Biochemist: The target is a recombinase family protein from an unclassified Kineosporia, possibly a single domain: MPTRQVFGYVNLPSQRTDVERDVATARREIATYAESEGYDLAGVFTDIDPTSQRGLDALKGAVRNGDVAAVIVPDMEQLTHLPCLLGADLPTAGRYVGAPVLPVHDS

The starting nanobody, numbered sequentially along its chain, is: DVQLVESGGGLVQAGGSLGLSCAASGTIASYYIMGWYRQAPGKQREMVATSSSGGSTYYADSAKGRFTISRDNAKNTVYLQMNSLKPEDTAVYYCNYEDFGYMGDSENYWGQGTQVTVSS

Here is the predicted structure of the unmutated complex.
């Protein structure tokens, strides 16, 4: 009935030796936030290759195809280092992805 | 530790239908996401459909309107009904279970994969 569906997004550089653990930690933070706020997390999209934004593109498609309340990220750095969102504030990021962006950590 | 038992798959002619099922057993979290991914030869694995234990669903553009994911929470099982199949749906389909983890365990489990082949 009322939608509480959300997605998560994680963007971490692939050159880190511990990227698998960092991704798992970020996904857990998103899920914990979603649960605490009463959201239903339907999936988490991930980009680890700095030359690719396939995860972000898939996220935008998922938001377009669903009734999505928000997109949860660990922090704004997940988005603001991308060329398409360099220096963007929350409203700008939200317009780009198609739903409000909620960072787990404000800074 | 979670174990996934996949079933279904096979060979079907274009326009046909197949059902897949995947049952999760073991230490199942109160909140988790299960779903189906597929990988065609020479392509990257892609998300097809997911279902959260909370009731939300997601469908990729390629699946929307043709595929239906459903869930039996009492059995921790998800089903993927695939209708109007096309040759481009040919792939190995993998069940995935993800809870977001409590200490010490990997929280992301994959099935062995089941082949779906759609002939023209």
């Amino acid at each position: 009935m009322p939608t509480r569906q959300v997605f998560g997004y994680v963007n971490l550089p692939s050159q880190r030796t511990d990227v698998e653990r960092d991704v798992a930690t970020a996904r857990r933070e998103i899920a914990t936030y979603a649960e605490s706020e009463g959201y239903d997390l339907a999936g988490v999209f991930t980009d680890i290759d700095p030359t690719s934004q396939r995860g972000l593109d898939a996220l935008k498609g998922a938001v377009r195809n669903g009734d999505v309340a928000a997109v949860i990220v660990p922090d704004m750095e997940q988005l603001t280092h991308l060329p398409c969102l360099l220096g963007a504030d929350l409203p700008t990021a939200g317009r780009y992805v198609g739903a409000p962006v909620l960072p787990v950590h404000d800074s | 530790d979670v174990q996934l038992v996949e079933s279904g798959g096979g060979l079907v002619q274009a326009g046909g239908s197949l059902g897949l099922s995947c049952a999760a057993s073991g230490t199942i979290a109160s909140y988790y996401i299960m779903g189906w991914y597929r990988q065609a030869p020479g392509k990257q694995r892609e998300m097809v459909a997911t279902s959260s234990s909370g009731g939300s669903t997601y469908y990729a553009d390629s699946a929307k309107g043709r595929f239906t994911i459903s869930r039996d929470n009492a059995k921790n099982t998800v089903y993927l009904q695939m209708n109007s199949l096309k040759p481009e749906d040919t792939a190995v389909y993998y069940c995935n279970y993800e809870d977001f983890g409590y200490m010490g365990d990997s929280e992301n489990y994959w099935g062995q994969g089941t082949q779906v082949t759609v002939s023209s």

Structural biologist: All structures and binding effects here are computed predictions, not experimental measurements.

Biochemist: What does Y31F do in the nanobody's CDR1?

Structural biologist: It gives a better predicted binder and becomes the best design so far. Tyr31 hydrogen-bonds to the target's Asp40 and the backbone of Leu41, while Phe31 keeps only the packing against Leu41. Those bonds may not repay the cost of taking a hydroxyl out of water here.

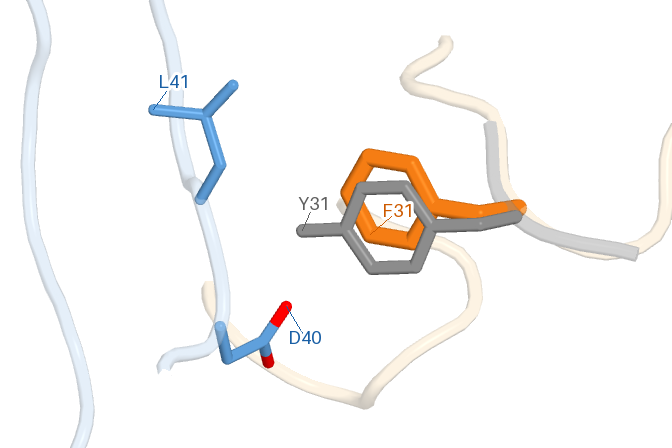
Y31F beside Asp40 and Leu41, with the old side chain gray, the new one orange and target residues blue. Here and below, any dashes link polar atoms that lie close in one sampled model; the discussion ignores those that don't recur across predictions.

Biochemist: With Phe31 in place, what about I33P in CDR1 plus F100Y in CDR3?

Structural biologist: That variant ranks far lower, and no reliable complex emerges. Ile33 lies against the target's Leu41 and Ala42, and Phe100 against Arg27, Ala31, Leu41 and Val44. Proline could distort the backbone, or the added hydroxyl could suit this largely nonpolar patch poorly.

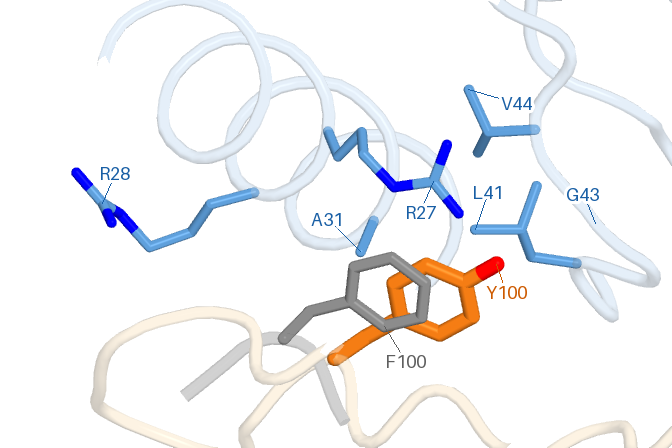
F100Y near the target's Arg27, Ala31, Leu41 and Val44.

Biochemist: And Y58I in CDR2?

Structural biologist: It is predicted to be tolerated, ranking about level, so Tyr58 stays. Isoleucine keeps the contacts with the target's Phe7 and Phe45 and trades Ala62 for Ala42 and Gly43, perhaps an even exchange of nonpolar surface.

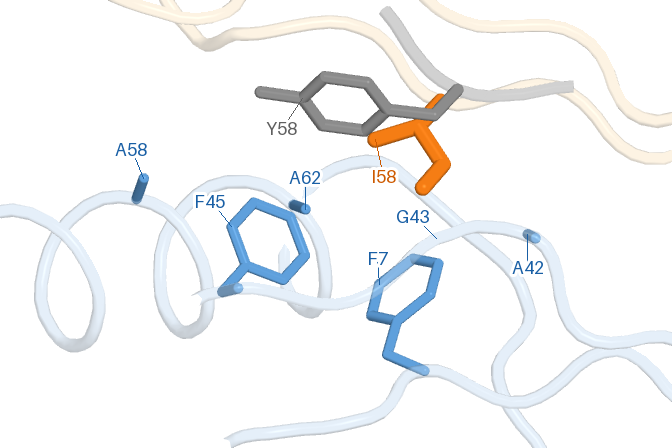
Y58I among the target's Phe7, Ala42, Gly43, Phe45 and Ala62.

Biochemist: How does F31D fare?

Structural biologist: It is a much poorer predicted binder, with no dependable placement. Aspartate removes the ring that covers the target's Leu41 and probably brings unwelcome negative charge near Glu35 and Asp40.

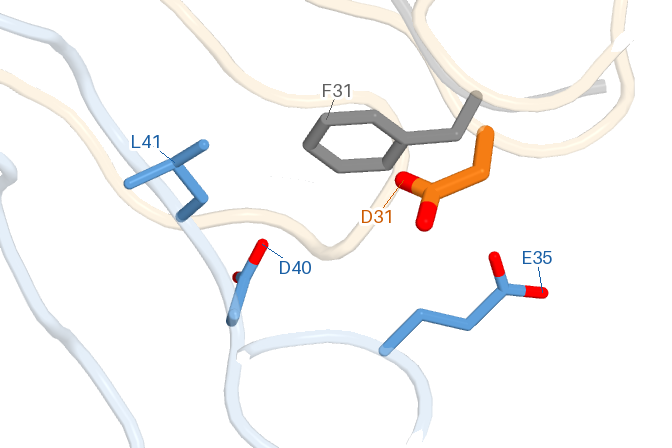
F31D with the target's Glu35, Asp40 and Leu41.

Biochemist: What about S106K in CDR3?

Structural biologist: The swap is predicted to be very damaging, leaving the binding geometry uncertain. Ser106 has no consistent contact with the target, so lost contacts don't explain it. Repulsion from the target's Arg27 and Arg28 is one possibility.

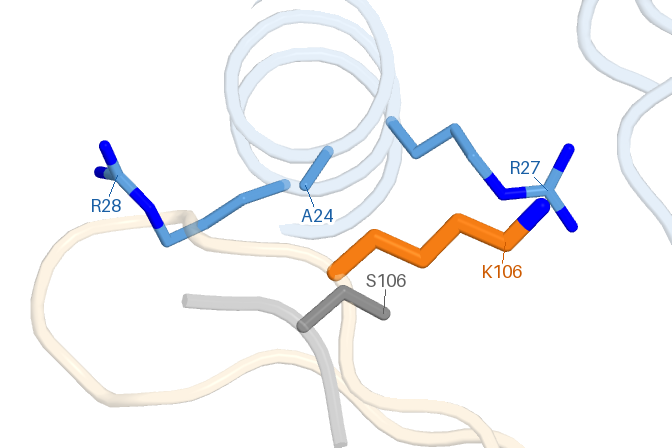
S106K laid onto the earlier pose, near the target's Ala24, Arg27 and Arg28.

Biochemist: Suppose F31M is combined with S56R in CDR2.

Structural biologist: The pair ranks far lower and yields no trustworthy complex. Besides replacing the ring against the target's Leu41, it removes Ser56, which hydrogen-bonds to Gln5 and Asp40 and fits against Ala42. Arginine may be too long there, but either swap could be responsible.

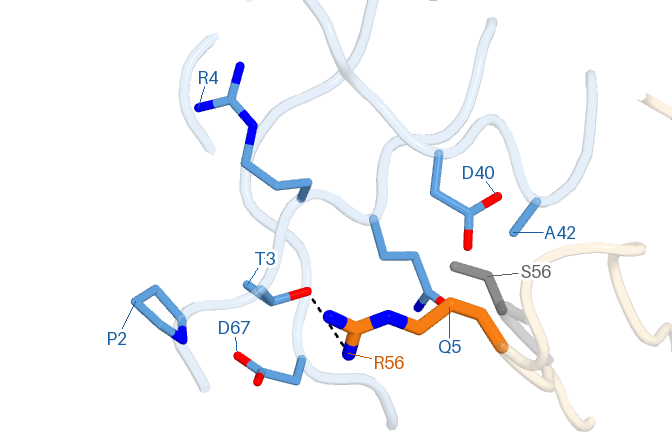
S56R near the target's Gln5, Asp40 and Ala42.

Biochemist: And I33T alone?

Structural biologist: This is a far poorer predicted binder, whose position on the target is unresolved. Threonine is branched like isoleucine but smaller and polar, so it probably covers the target's Leu41 and Ala42 less well.

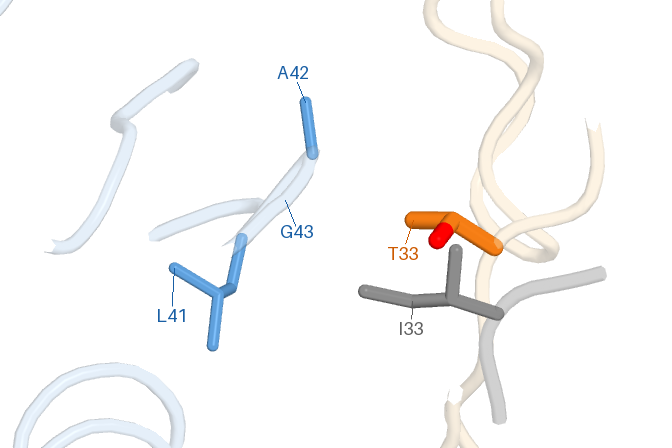
I33T facing the target's Leu41, Ala42 and Gly43.

Biochemist: What happens with S56Y?

Structural biologist: It is predicted to be strongly damaging, and no convincing arrangement appears. Tyrosine retains a hydroxyl, but at the end of a bulky ring, which likely cannot reproduce serine's close bonds to the target's Gln5 and Asp40.

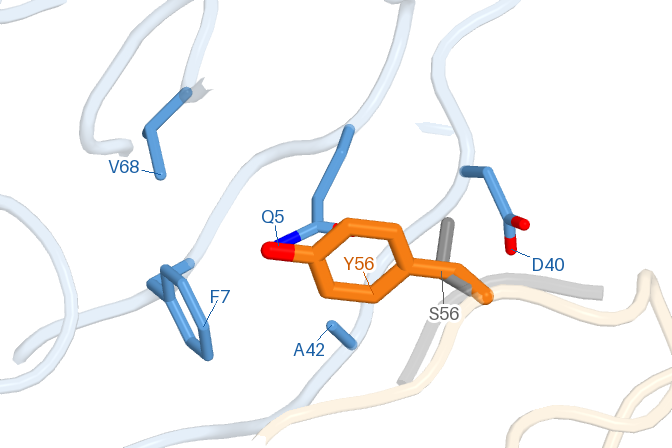
S56Y laid onto the earlier pose, by the target's Gln5, Phe7, Asp40 and Ala42.

Biochemist: How about G54H, also in CDR2?

Structural biologist: That ranks higher and joins Phe31 in the best design so far. Glycine and histidine both only graze the target's Asp40, so the contacts offer no explanation, though histidine may alter the loop's preferred shape.

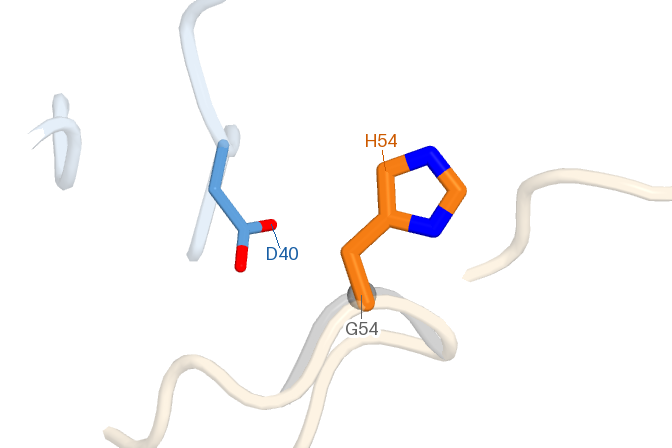
G54H next to the target's Asp40.

Biochemist: From there, what do H54A and the CDR3 swap G101D do together?

Structural biologist: They make a much poorer predicted binder, with no reliable docking. His54 only brushes the target's Asp40, as Gly101 does Arg28. Losing histidine or restricting glycine's flexible backbone might matter, but the effects can't be separated.

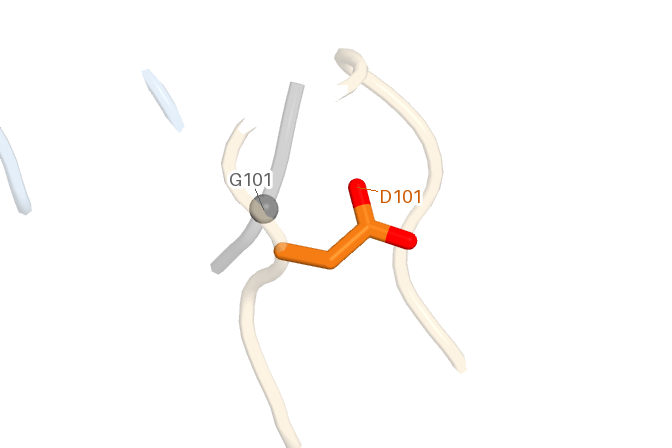
G101D, with no target residue close enough to be drawn.

Biochemist: And S56K with G101L?

Structural biologist: Again the variant ranks far lower, without a credible complex. Lysine removes the serine hydroxyl that bonds to the target's Asp40, and leucine adds bulk near Arg28. Crowding is plausible at either site.

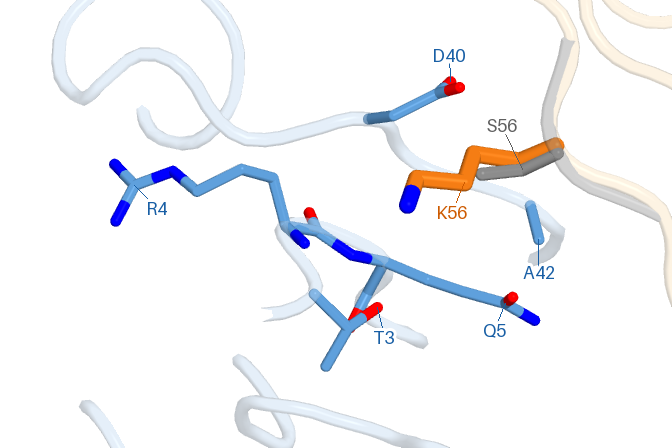
S56K laid onto the earlier pose, near the target's Gln5, Asp40 and Ala42.

Biochemist: What about F31Y together with S52G in CDR2?

Structural biologist: The combination is predicted to be highly advantageous, and it becomes the best design so far, with His54 retained. Tyr31 now lies against the target's Glu35 and Leu41 and hydrogen-bonds to the backbones of Tyr39 and Leu41. Gly52 gives up serine's bond to Asp40, but the backbones of binder residues Ser53 and His54 gain bonds to it, and His54 reaches Thr3. A few contacts disappear, including that of the binder's Gln44 with the target's Arg54.

Biochemist: Didn't phenylalanine rank above tyrosine earlier?

Structural biologist: Yes, alongside Ser52 and Gly54. Removing the serine side chain may let CDR2 settle around Asp40 and give tyrosine a better fit, though neither swap is isolated here.

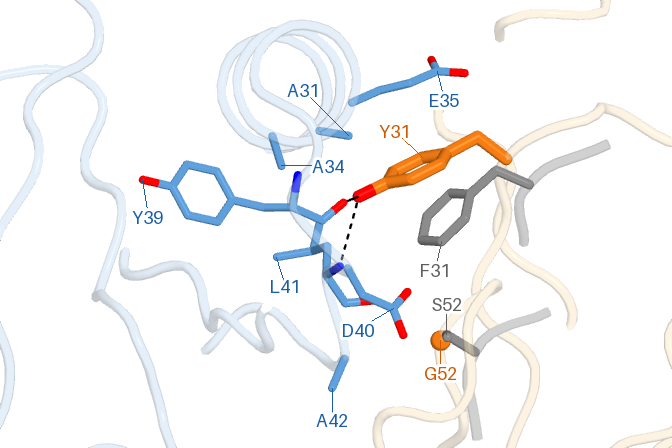
F31Y and S52G with the target's Glu35, Tyr39, Asp40, Leu41 and Ala42.

Biochemist: In that setting, how does Y31L do?

Structural biologist: It ranks far lower. Leucine still touches the target's Glu35 but loses Leu41 and both backbone hydrogen bonds, suggesting that tyrosine's reach and hydroxyl matter here. The binder's His54 gains a bond to Glu35 but leaves Thr3, and its Tyr58 loses Phe45.

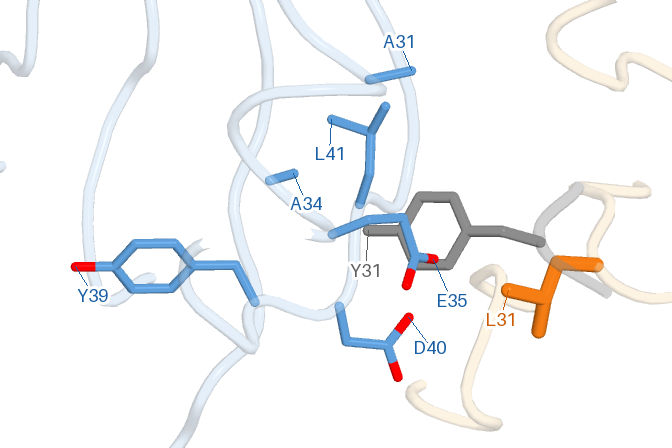
Y31L near the target's Glu35, Tyr39 and Leu41.

Biochemist: And G52K?

Structural biologist: That is predicted to be severely damaging, with no well-defined complex. Gly52 sits lightly against the target's Asp40, Leu41 and Ala42, probably leaving too little room for lysine, however attractive the nearby negative charge.

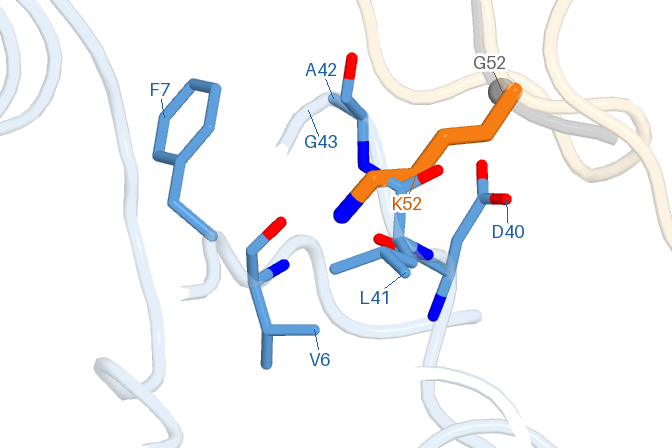
G52K laid onto the earlier pose, against the target's Asp40, Leu41 and Ala42.

Biochemist: What does E98D do in CDR3?

Structural biologist: It gives a poorer predicted binder, although the salt bridge to the target's Arg27 survives and the binder's Tyr102 gains contact with Ala31. The shorter side chain may make that bridge with less favorable geometry.

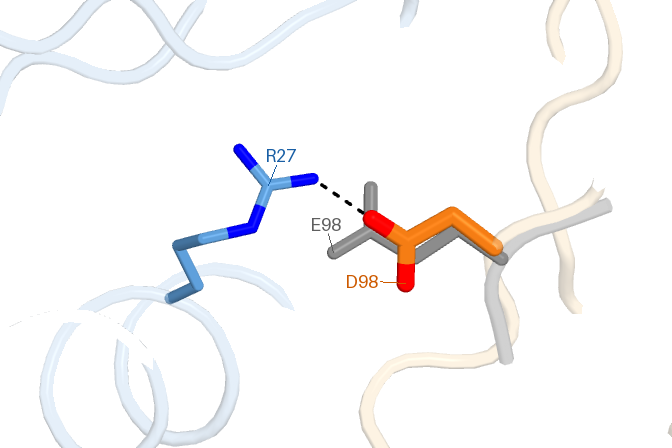
E98D opposite the target's Arg27.

Biochemist: How about Y58F?

Structural biologist: The variant ranks far lower, yet phenylalanine touches the same target residues, Phe7, Phe45 and Ala62. The contacts don't account for this. Isoleucine also lacks a hydroxyl and was tolerated in an earlier design, so I can't call that group essential.

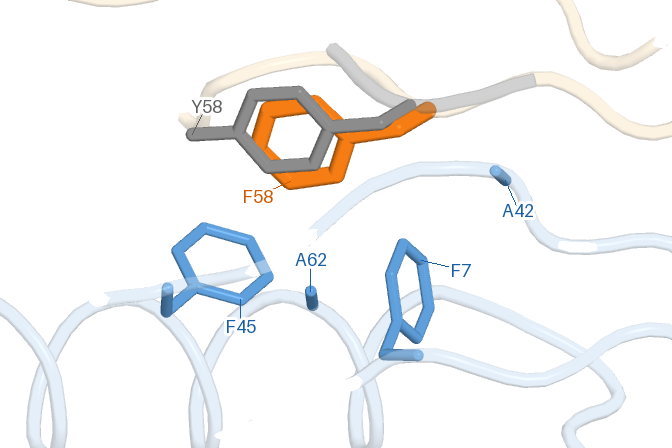
Y58F among the target's Phe7, Ala42, Phe45 and Ala62.

Biochemist: And E98H?

Structural biologist: It is predicted to be very damaging, and the nanobody finds no dependable position. Histidine lacks the negative charge that pairs with the target's Arg27, which may explain why it fares worse than aspartate.

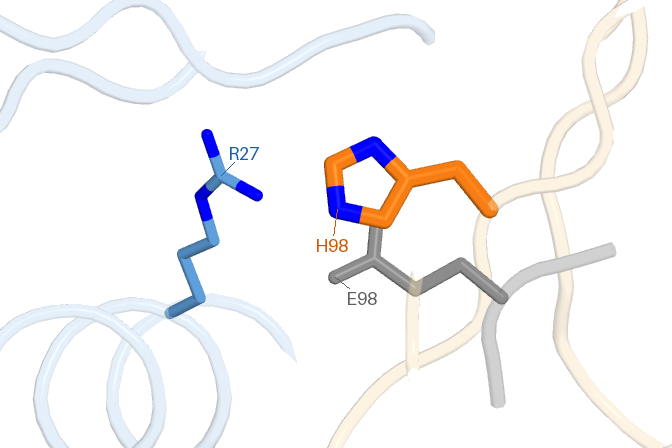
E98H beside the target's Arg27.

Biochemist: What about G52N with S56G?

Structural biologist: Together they rank lower, and the nanobody shifts on the target. Asn52 hydrogen-bonds to the target's Asp40, but Gly56 loses serine's bonds to it and the contact with Gln5. The binder's Met47 and Tyr58 gain contacts, while Tyr31 loses Glu35 and both backbone bonds. The gains apparently fall short, and either swap could drive the shift.

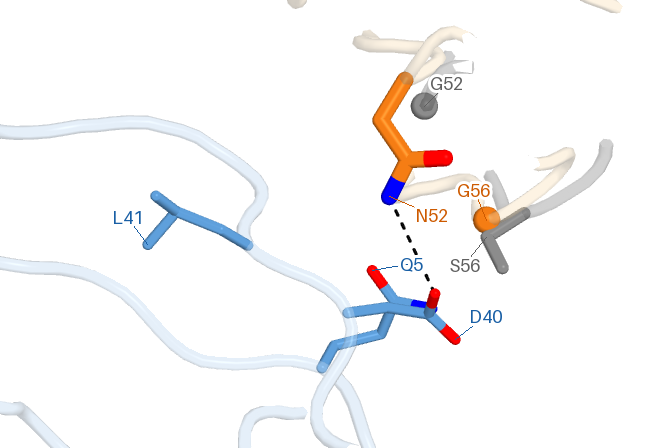
G52N and S56G near the target's Gln5, Asp40 and Leu41, with the old binder laid onto the new pose.

Biochemist: And G52Y?

Structural biologist: It is a far poorer predicted binder, with no reliable placement. Like lysine, the ring probably cannot fit where glycine approaches the target's Asp40, Leu41 and Ala42.

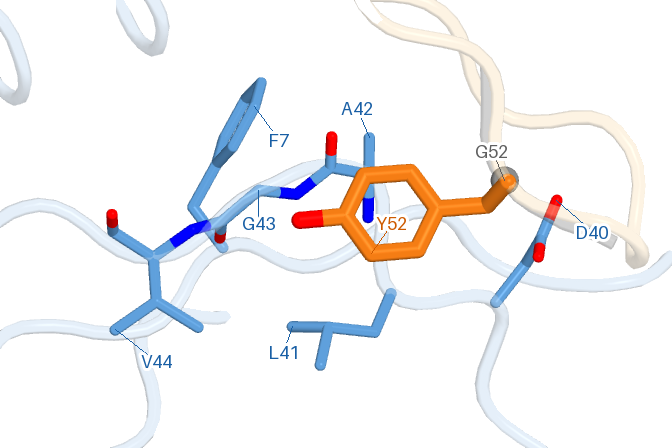
G52Y laid onto the earlier pose, by the target's Phe7, Asp40, Leu41 and Ala42.

Biochemist: Which design comes out best overall?

Structural biologist: The one carrying S52G and G54H, with the original Tyr31 restored. It ranks far higher than the start, and its interface is predicted with confidence: DVQLVESGGGLVQAGGSLGLSCAASGTIASYYIMGWYRQAPGKQREMVATSGSHGSTYYADSAKGRFTISRDNAKNTVYLQMNSLKPEDTAVYYCNYEDFGYMGDSENYWGQGTQVTVSS

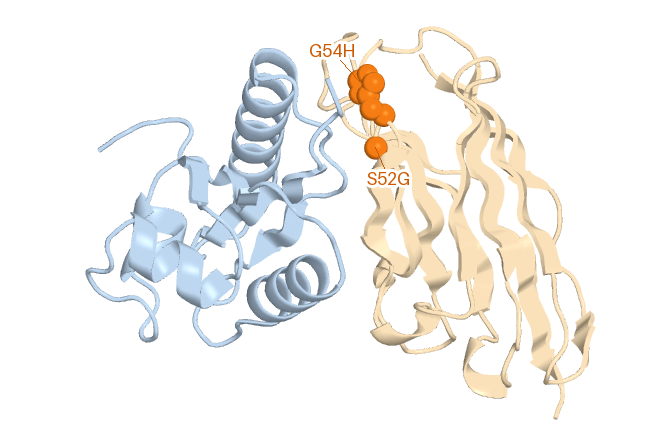
The final complex, target pale blue and binder pale orange, with side chains that differ from the start as orange spheres.

Biochemist: So what does this target want from a binder?

Structural biologist: The predictions favor a close fit around its loop from Tyr39 to Ala42. Binder residues 53 to 56 offer backbone hydrogen bonds to Asp40, with glycine at 52, histidine at 54 and a small hydroxyl-bearing serine at 56. Nonpolar Ile33 and Phe100 cover the target's Leu41, and in this setting tyrosine at 31 adds bonds to the loop's backbone.

To one side, the binder's Tyr58 covers Phe7, Phe45 and Ala62. To the other, CDR3 meets the target's helix, where glutamate at 98 is favored for Arg27, and the binder's Gly101 and Tyr102 hydrogen-bond to Arg28 and Thr32 respectively.

The predictions disfavor bulk at binder positions 52 and 56, aspartate or leucine at 31, threonine at 33, phenylalanine at 58, a shorter or uncharged side chain at 98, and lysine at 106.